Client: The target is the ion transport peptide-like protein of Araneoidea spiders, possibly just one domain: MLYRAVLVFMMALQIVSCDPWEDKFESVGCKGKYDKYKMAHLERICDECYELYKEQDIHLDCRSHCFGSGTFFKCMESVALSELRKQQVLHSWDILRRVN

The starting binder is a nanobody: DVQLVESGGGLVQAGGSLRLSCAASGFTSDTIFMYWGRQAPGKGREWVSGISYPSGSTAYASSVKGRFTISRDNAKNTLYLQMNNLKPEDTALYYCVKLSLPDGSFSYNRPVIDYWGQGTQVTVSS

Structure prediction before any mutation:
């Protein structure tokens, strides 16, 4: 009994990636190409959005469907004001979301 | 159902020009962004240019800035890409993407809907 519980725990630990950004990529539902820096860029949008509005629901809603939610786009309009930043967001969005 | 149909591709000599069109059919009211991407043979996708529908703001990849111009005609539900001073490295399948937000509510966890065109080939000969 204990040996099997340890084996299941060890196998579950190995299934969960040691790269916390790849874990986030999978947990928010991204199915495109994993890219650590593009993940961080979109996460920053959501973090800044939370700091602006202070609504707890933003944490989940902004990241949902691989940053493909209405909340994310409202957040982007609120915090990603420069054209360069919007360009970086859309590029990141395309890479992380589009299944090849 | 929304469909995106690209046209205007073809074979052109370096230094030439083409204008691509992306015609959206069906219900298009909730558009938040449209953009052009391209994919060369054996290469990954490259984002080219996009336009925000709320503001009309445009953005360009550095590789095309000053040569390409994105525009739209909302009455015709059509996105355009004017491509000038074309180079062999611009050879690619060009596709458009439409991002729609069904109700625009900030408080709803609803997915943005992606519509993808099948693309139009642009080949630039030297």
């Amino acid at each position: 009994m204990l040996y099997r519980a340890v084996l299941v725990f060890m196998m579950a630990l190995q299934i969960v990636s040691c790269d916390p950004w790849e874990d986030k990529f999978e947990s928010v539902g991204c199915k495109g190409k994993y890219d650590k820096y593009k993940m961080a860029h979109l996460e920053r949008i959501c973090d800044e959005c939370y700091e602006l509005y202070k609504e707890q629901d933003i944490h989940l809603d902004c990241r949902s469907h691989c940053f493909g939610s209405g909340t994310f786009f409202k957040c982007m309009e609120s915090v990603a004001l420069s054209e360069l930043r919007k360009q970086q967001v859309l590029h990141s969005w395309d890479i992380l979301r589009r299944v090849n | 159902d929304v469909q995106l149909v690209e046209s205007g591709g073809g074979l052109v000599q370096a230094g030439g020009s083409l204008r691509l069109s992306c015609a959206a059919s069906g219900f298009t009211s909730d558009t938040i962004f449209m953009y052009w991407g391209r994919q060369a043979p054996g290469k990954g996708r490259e984002w080219v240019s996009g336009i925000s529908y709320p503001s009309g703001s445009t953005a360009y990849a550095s590789s095309v800035k000053g040569r390409f111009t994105i525009s739209r005609d909302n009455a015709k539900n059509t996105l355009y890409l004017q491509m000038n001073n074309l180079k062999p490295e611009d050879t690619a399948l060009y596709y458009c993407v439409k991002l729609s937000l069904p109700d625009g509510s900030f408080s709803y966890n609803r997915p943005v809907i992606d519509y993808w065109g099948q693309g139009t080939q642009v080949t630039v000969s030297s």

Where do they meet?

Consultant: On a largely helical surface, including the target's Phe73, Leu90, Trp93, Asp94 and Arg97, and its loop around Gly68. Numbering is sequential along each chain, without an antibody scheme. Every structure and binding effect here is computed rather than measured. We compare each mutant with the best design so far, the reference.

Client: Does Phe33→Asp/Gly104→Leu/Tyr108→Glu bind more tightly or more loosely?

Consultant: More loosely, by prediction. In the reference, CDR1's Phe33 rests on the target's Leu90; in CDR3, Tyr108 grazes target Thr71 and Gly104 makes no lasting contact. The mutant has no reliable pose. A charge beside leucine may be costly, but the edits aren't separated.

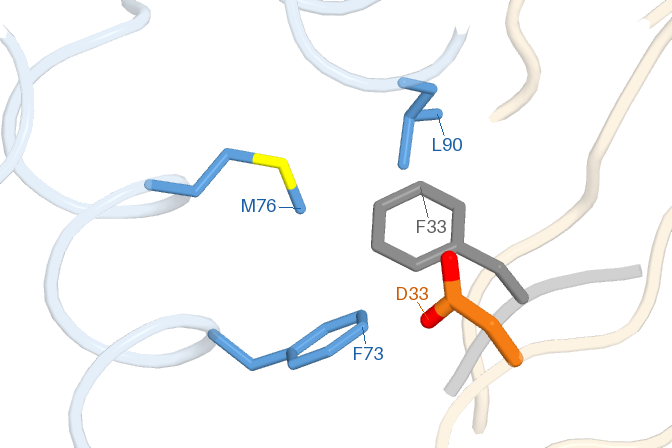
Phe33→Asp near target Phe73, Met76 and Leu90, with old side chains gray, new ones orange and target residues blue. In every panel, a dashed line is a polar contact in that particular model; the description keeps to bonds found in a majority of the models.

Client: Is binding diminished by Leu101→Phe/Phe106→Tyr?

Consultant: No, it is predicted to be about the same, so the reference stays. Either residue at CDR3 position 101 lies against target Gly70. Tyr106 loses Phe106's contacts with target Thr71 and Lys74, suggesting these are dispensable.

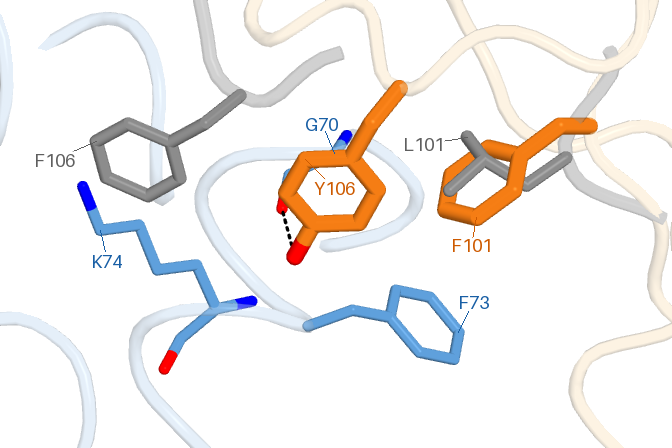
Phe106→Tyr and Leu101→Phe near target Gly70, Phe73 and Lys74, with the old binder overlaid on the new pose.

Client: Should I worry about Ser55→Thr/Ala59→Leu/Asp114→Glu?

Consultant: No, it should enhance binding, and it becomes the reference. In CDR2, Thr55 newly brushes target Glu77, while position 59 moves from target Gln87 to Glu83 and Lys86. In CDR3, Glu114 keeps aspartate's packing on target Trp93 and salt bridge to Arg97, adding packing against that arginine. No single edit can take the credit.

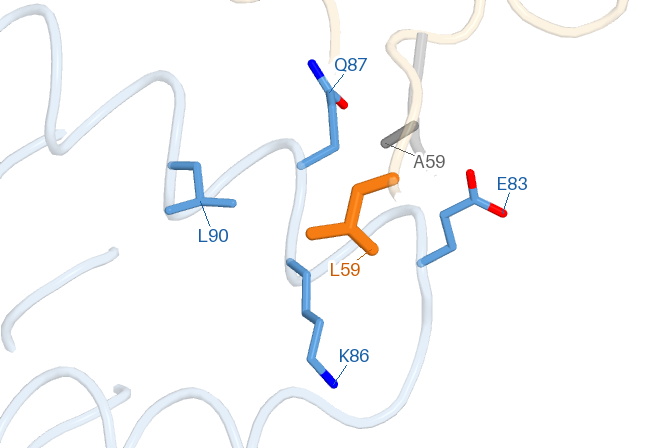
Ala59→Leu near target Glu83, Lys86, Gln87 and Leu90.

Client: Does binding survive Phe106→Ser/Glu114→Leu intact?

Consultant: No, predicted binding weakens sharply, leaving no dependable pose. In this reference, Phe106 lies against target Phe73, Lys74 and Glu77, and serine is much smaller. Leucine cannot replace Glu114's salt bridge to target Arg97, a plausible cause.

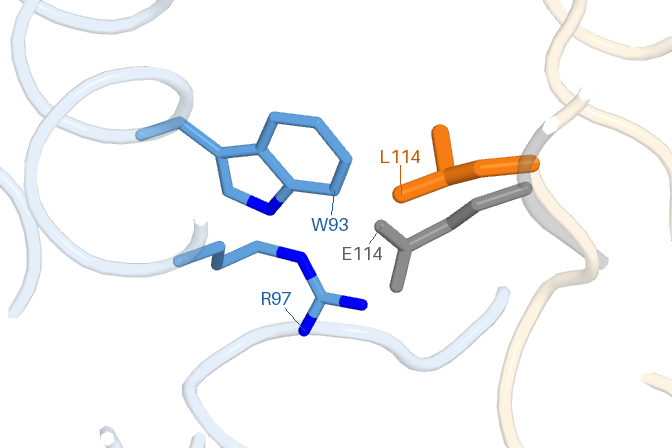
Glu114→Leu near target Trp93 and Arg97.

Client: If the reference acquires Leu59→Val/Leu101→Met, which way does binding move?

Consultant: Downward, most likely. Val59 keeps target Lys86 but trades Glu83 for Gln87 and Leu90. Met101 touches target Gly70 as leucine does, and framework Arg45 stops packing on target Arg98. These changes don't clearly explain the decline.

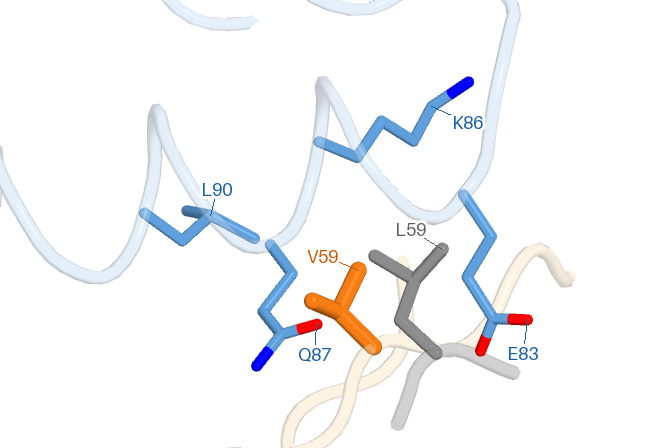
Leu59→Val near target Glu83, Lys86, Gln87 and Leu90.

Client: Is Tyr35→Gln/Arg110→Tyr tighter or looser?

Consultant: Far looser in the prediction, with no trustworthy pose. CDR1's Tyr35 packs against target Trp93 and Asp94 and hydrogen-bonds to the latter; glutamine lacks its ring and reach. CDR3's Arg110 bonds to target Gly70 backbone to backbone, which tyrosine could also do, so I suspect position 35 more.

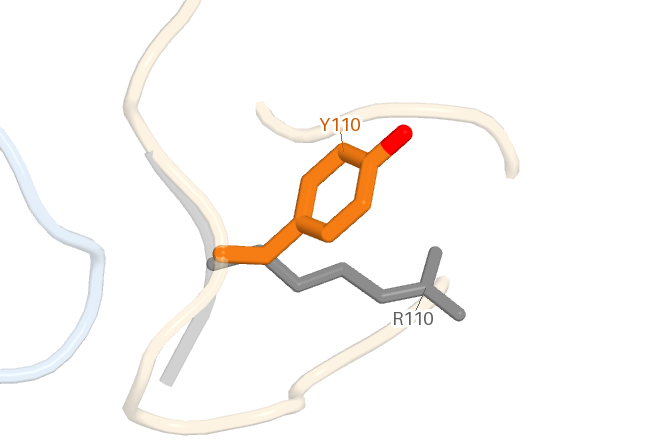
Arg110→Tyr, with no target residue close enough to draw.

Client: Does Leu99→Ala/Leu101→Phe/Pro111→Gly diminish binding?

Consultant: Yes, greatly, the predictions say, and the pose becomes uncertain. In CDR3, Leu99 spans the target's Phe73 and Trp93, Leu101 meets its Gly70, and Pro111 its His65. Phe101 appears in an earlier neutral mutant, so lost hydrophobic bulk at 99 or a floppier loop at 111 seems likelier.

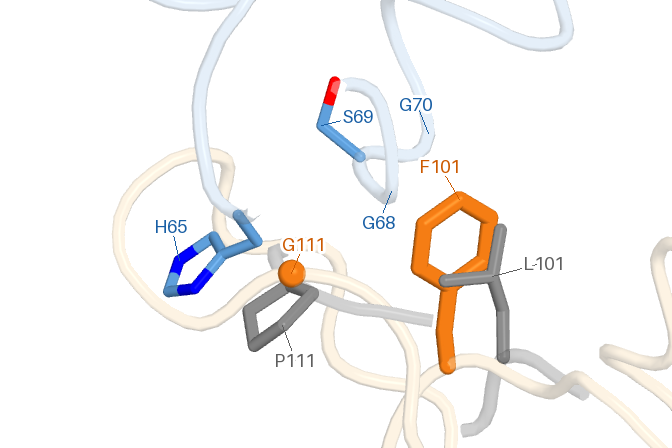
Pro111→Gly and Leu101→Phe near target His65, Gly68, Ser69 and Gly70.

Client: Might Ile32→Thr/Leu59→Ile/Pro111→Leu wreck binding?

Consultant: Yes, it is predicted to worsen severely, without a credible pose. Threonine puts a hydroxyl where CDR1's Ile32 meets target Phe73. Isoleucine changes the branching beside target Glu83 and Lys86, and leucine removes proline's constraint beside target His65. Any could contribute.

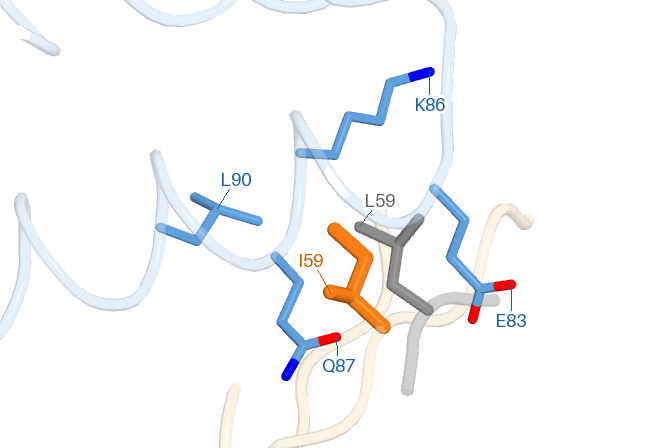
Leu59→Ile near target Glu83, Lys86, Gln87 and Leu90.

Client: Does binding survive Leu59→Ala alone?

Consultant: Yes, and predicted binding improves, making this the reference. Restoring alanine gives up steady contact with target Glu83 and Lys86, the pose shifts, and binder Val112 leaves target Phe73. Lost contacts don't explain a gain, though a smaller residue may let the nanobody settle differently. Leucine probably isn't behind the earlier improvement.

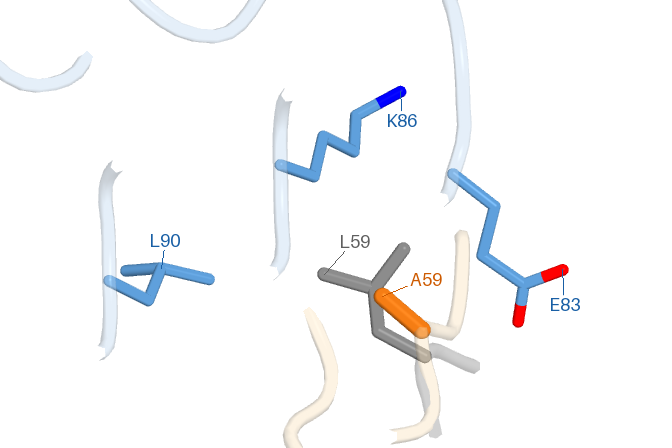
Leu59→Ala near target Glu83, Lys86 and Leu90.

Client: Where would Ser52→His/Pro111→Asn take binding?

Consultant: Far downward, most likely. Neither original residue has a steady contact in this reference. The pose moves, CDR2's His52 hydrogen-bonds to target Glu77 and leans on Lys86, and Asn111 meets target His65. Those added contacts don't account for the drop; crowding or lost loop rigidity might.

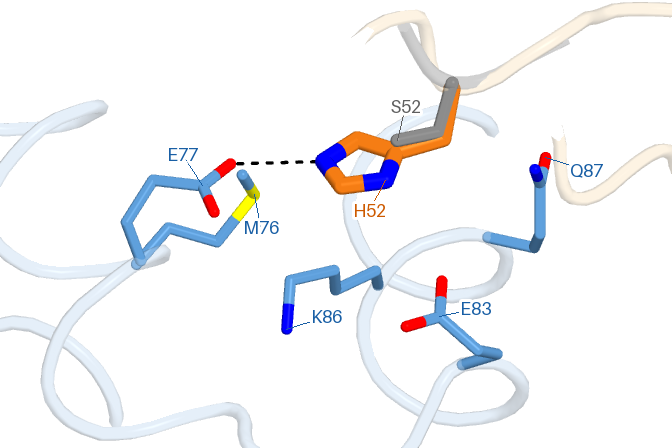
Ser52→His near target Met76, Glu77, Glu83, Lys86 and Gln87, with the old binder overlaid on the new pose.

Client: Does Phe106→Val/Glu114→Asp bind more tightly or more loosely?

Consultant: More tightly, as modelled, so it becomes the reference. Position 106 has no lasting contact before or after. Glu114 has none in the shifted pose either, whereas Asp114 regains target Trp93 and the Arg97 salt bridge. Binder Tyr108 adds backbone hydrogen bonds to target Gly70 and Thr71, and Ser62 one to target Gln87. The shorter acid may fit better, though valine could also help.

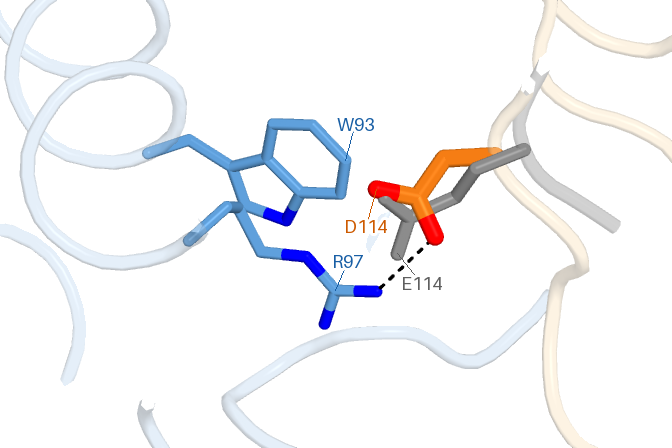
Glu114→Asp near target Trp93 and Arg97.

Client: Is binding diminished with Ile32→Met/Ser52→Asn?

Consultant: Yes, steeply, by prediction. Met32 still touches target Phe73, and Asn52 hydrogen-bonds to target Glu77 as Ser52 now does. The contacts leave the loss unexplained; side-chain shape may matter.

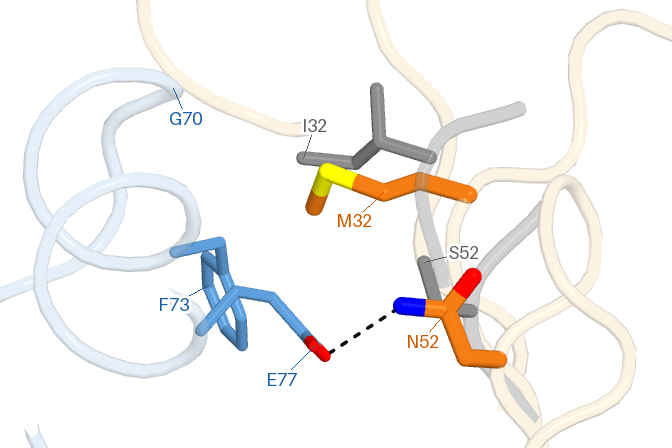
Ser52→Asn and Ile32→Met near target Gly70, Phe73 and Glu77.

Client: Should Thr55→Ser/Asn109→His/Asp114→Ala worry me?

Consultant: Yes, binding is expected to worsen greatly. Ser55 loses threonine's faint touch on target Glu77, and CDR3's His109 only grazes target Asp61, where asparagine packs. Ala114 loses both target Trp93 and Arg97. Elsewhere, binder Tyr35 leaves Trp93 and Ser52 loses its hydrogen bond.

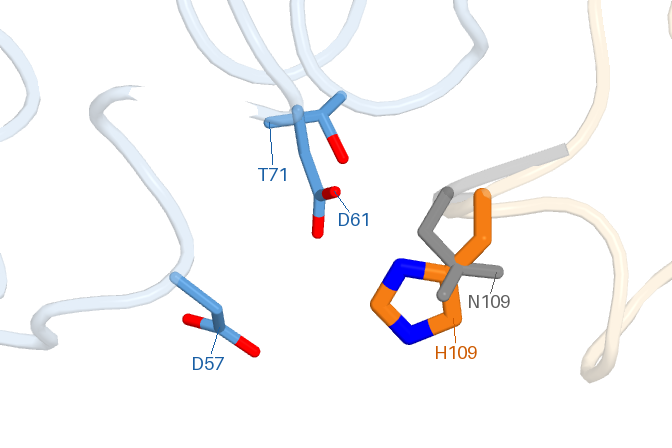
Asn109→His near target Asp57, Asp61 and Thr71.

Client: Does binding survive Asp114→Ala by itself?

Consultant: No, it weakens drastically in the prediction. Alanine scarcely reaches target Trp93 and cannot pair with Arg97. This edit suffices for a large loss, which points to the acidic side chain as an anchor.

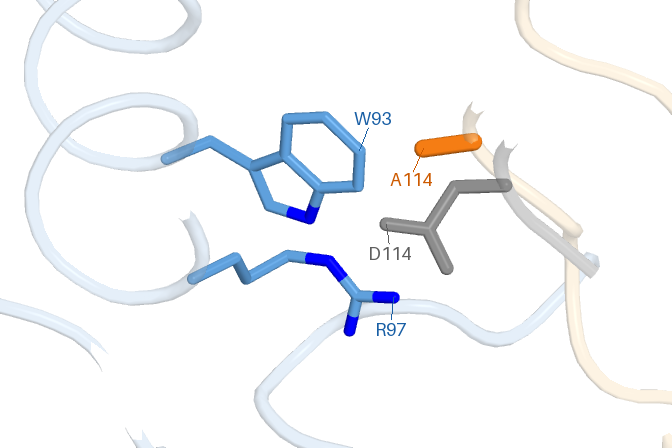
Asp114→Ala near target Trp93 and Arg97.

Client: Suppose the reference acquires Tyr35→Phe/Ser52→Val/Ala59→Gly. Which way does binding go?

Consultant: A long way down, most likely, and no convincing pose emerges. Phe35 lacks the hydroxyl that bonds to target Asp94, Val52 the one that bonds to Glu77, and Gly59 the methyl now touching Lys86. Their shares of the loss are unknown.

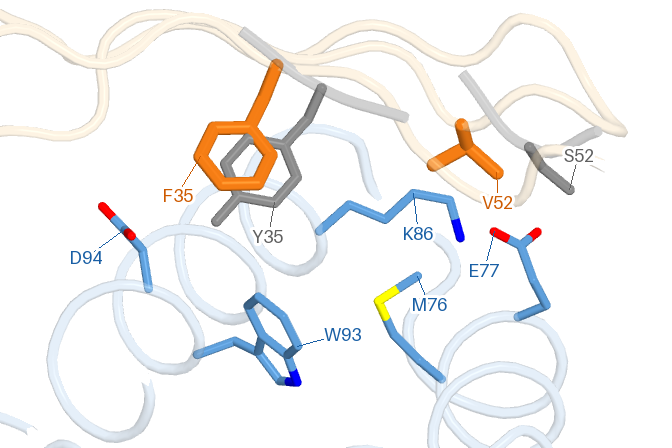
Tyr35→Phe and Ser52→Val near target Met76, Glu77, Lys86, Trp93 and Asp94.

Client: Is Arg110→Gln/Pro111→Asn/Asp114→Gln tighter or looser?

Consultant: Much looser, as computed, with the pose unresolved. Arg110 only skims target Gly68 through Gly70, and Pro111 rests on target His65. Neutral Gln114 cannot form the salt bridge to target Arg97, which may be explanation enough.

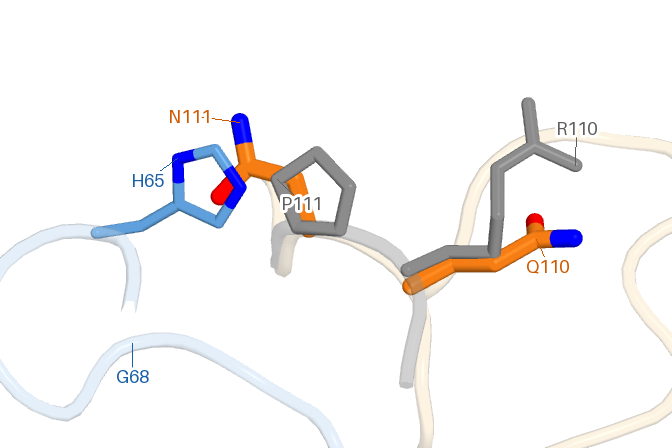
Arg110→Gln and Pro111→Asn near target His65 and Gly68.

Client: Which design is best overall?

Consultant: The one that differs from the start only by Ser55→Thr/Phe106→Val. It is predicted to bind far better, with a confidently modelled interface, although neither residue makes a firm contact: DVQLVESGGGLVQAGGSLRLSCAASGFTSDTIFMYWGRQAPGKGREWVSGISYPTGSTAYASSVKGRFTISRDNAKNTLYLQMNNLKPEDTALYYCVKLSLPDGSVSYNRPVIDYWGQGTQVTVSS

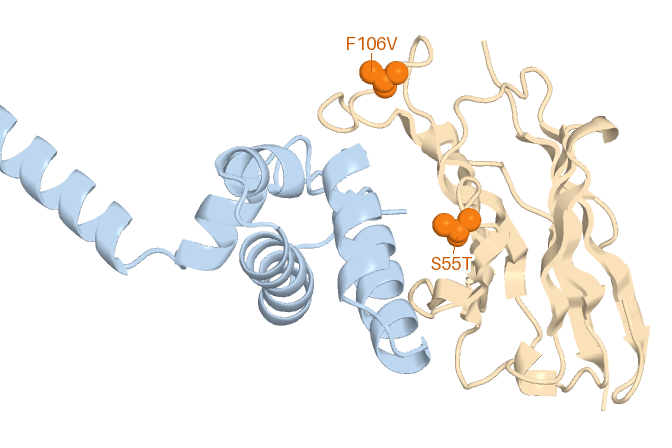
The final complex, target pale blue and binder pale orange, with side chains that differ from the start as orange spheres.

Client: So what does this target want?

Consultant: The predictions most clearly favor an acid at binder position 114, probably aspartate, against the target's Trp93 and Arg97. They also prefer alanine to leucine at 59.

Other preferences are inferred from combined edits. Hydrophobic Ile32, Phe33 and Leu99 cover the target's Phe73, Leu90 and Trp93. Tyr35 supplies a ring and a hydroxyl for target Asp94, small polar Ser52 suits target Glu77, and Pro111 may brace CDR3 beside target His65. Position 106 needs no aromatic ring. The framework's Arg45 and Lys65 form salt bridges with target Asp94 and Glu83, and Trp47 packs on target Leu90, though these go untested.

Avoid neutralizing 114, and be wary of enlarging 52, replacing Tyr35 or Pro111, or making the hydrophobic contacts smaller or polar. Extra contacts alone do not ensure better predicted binding.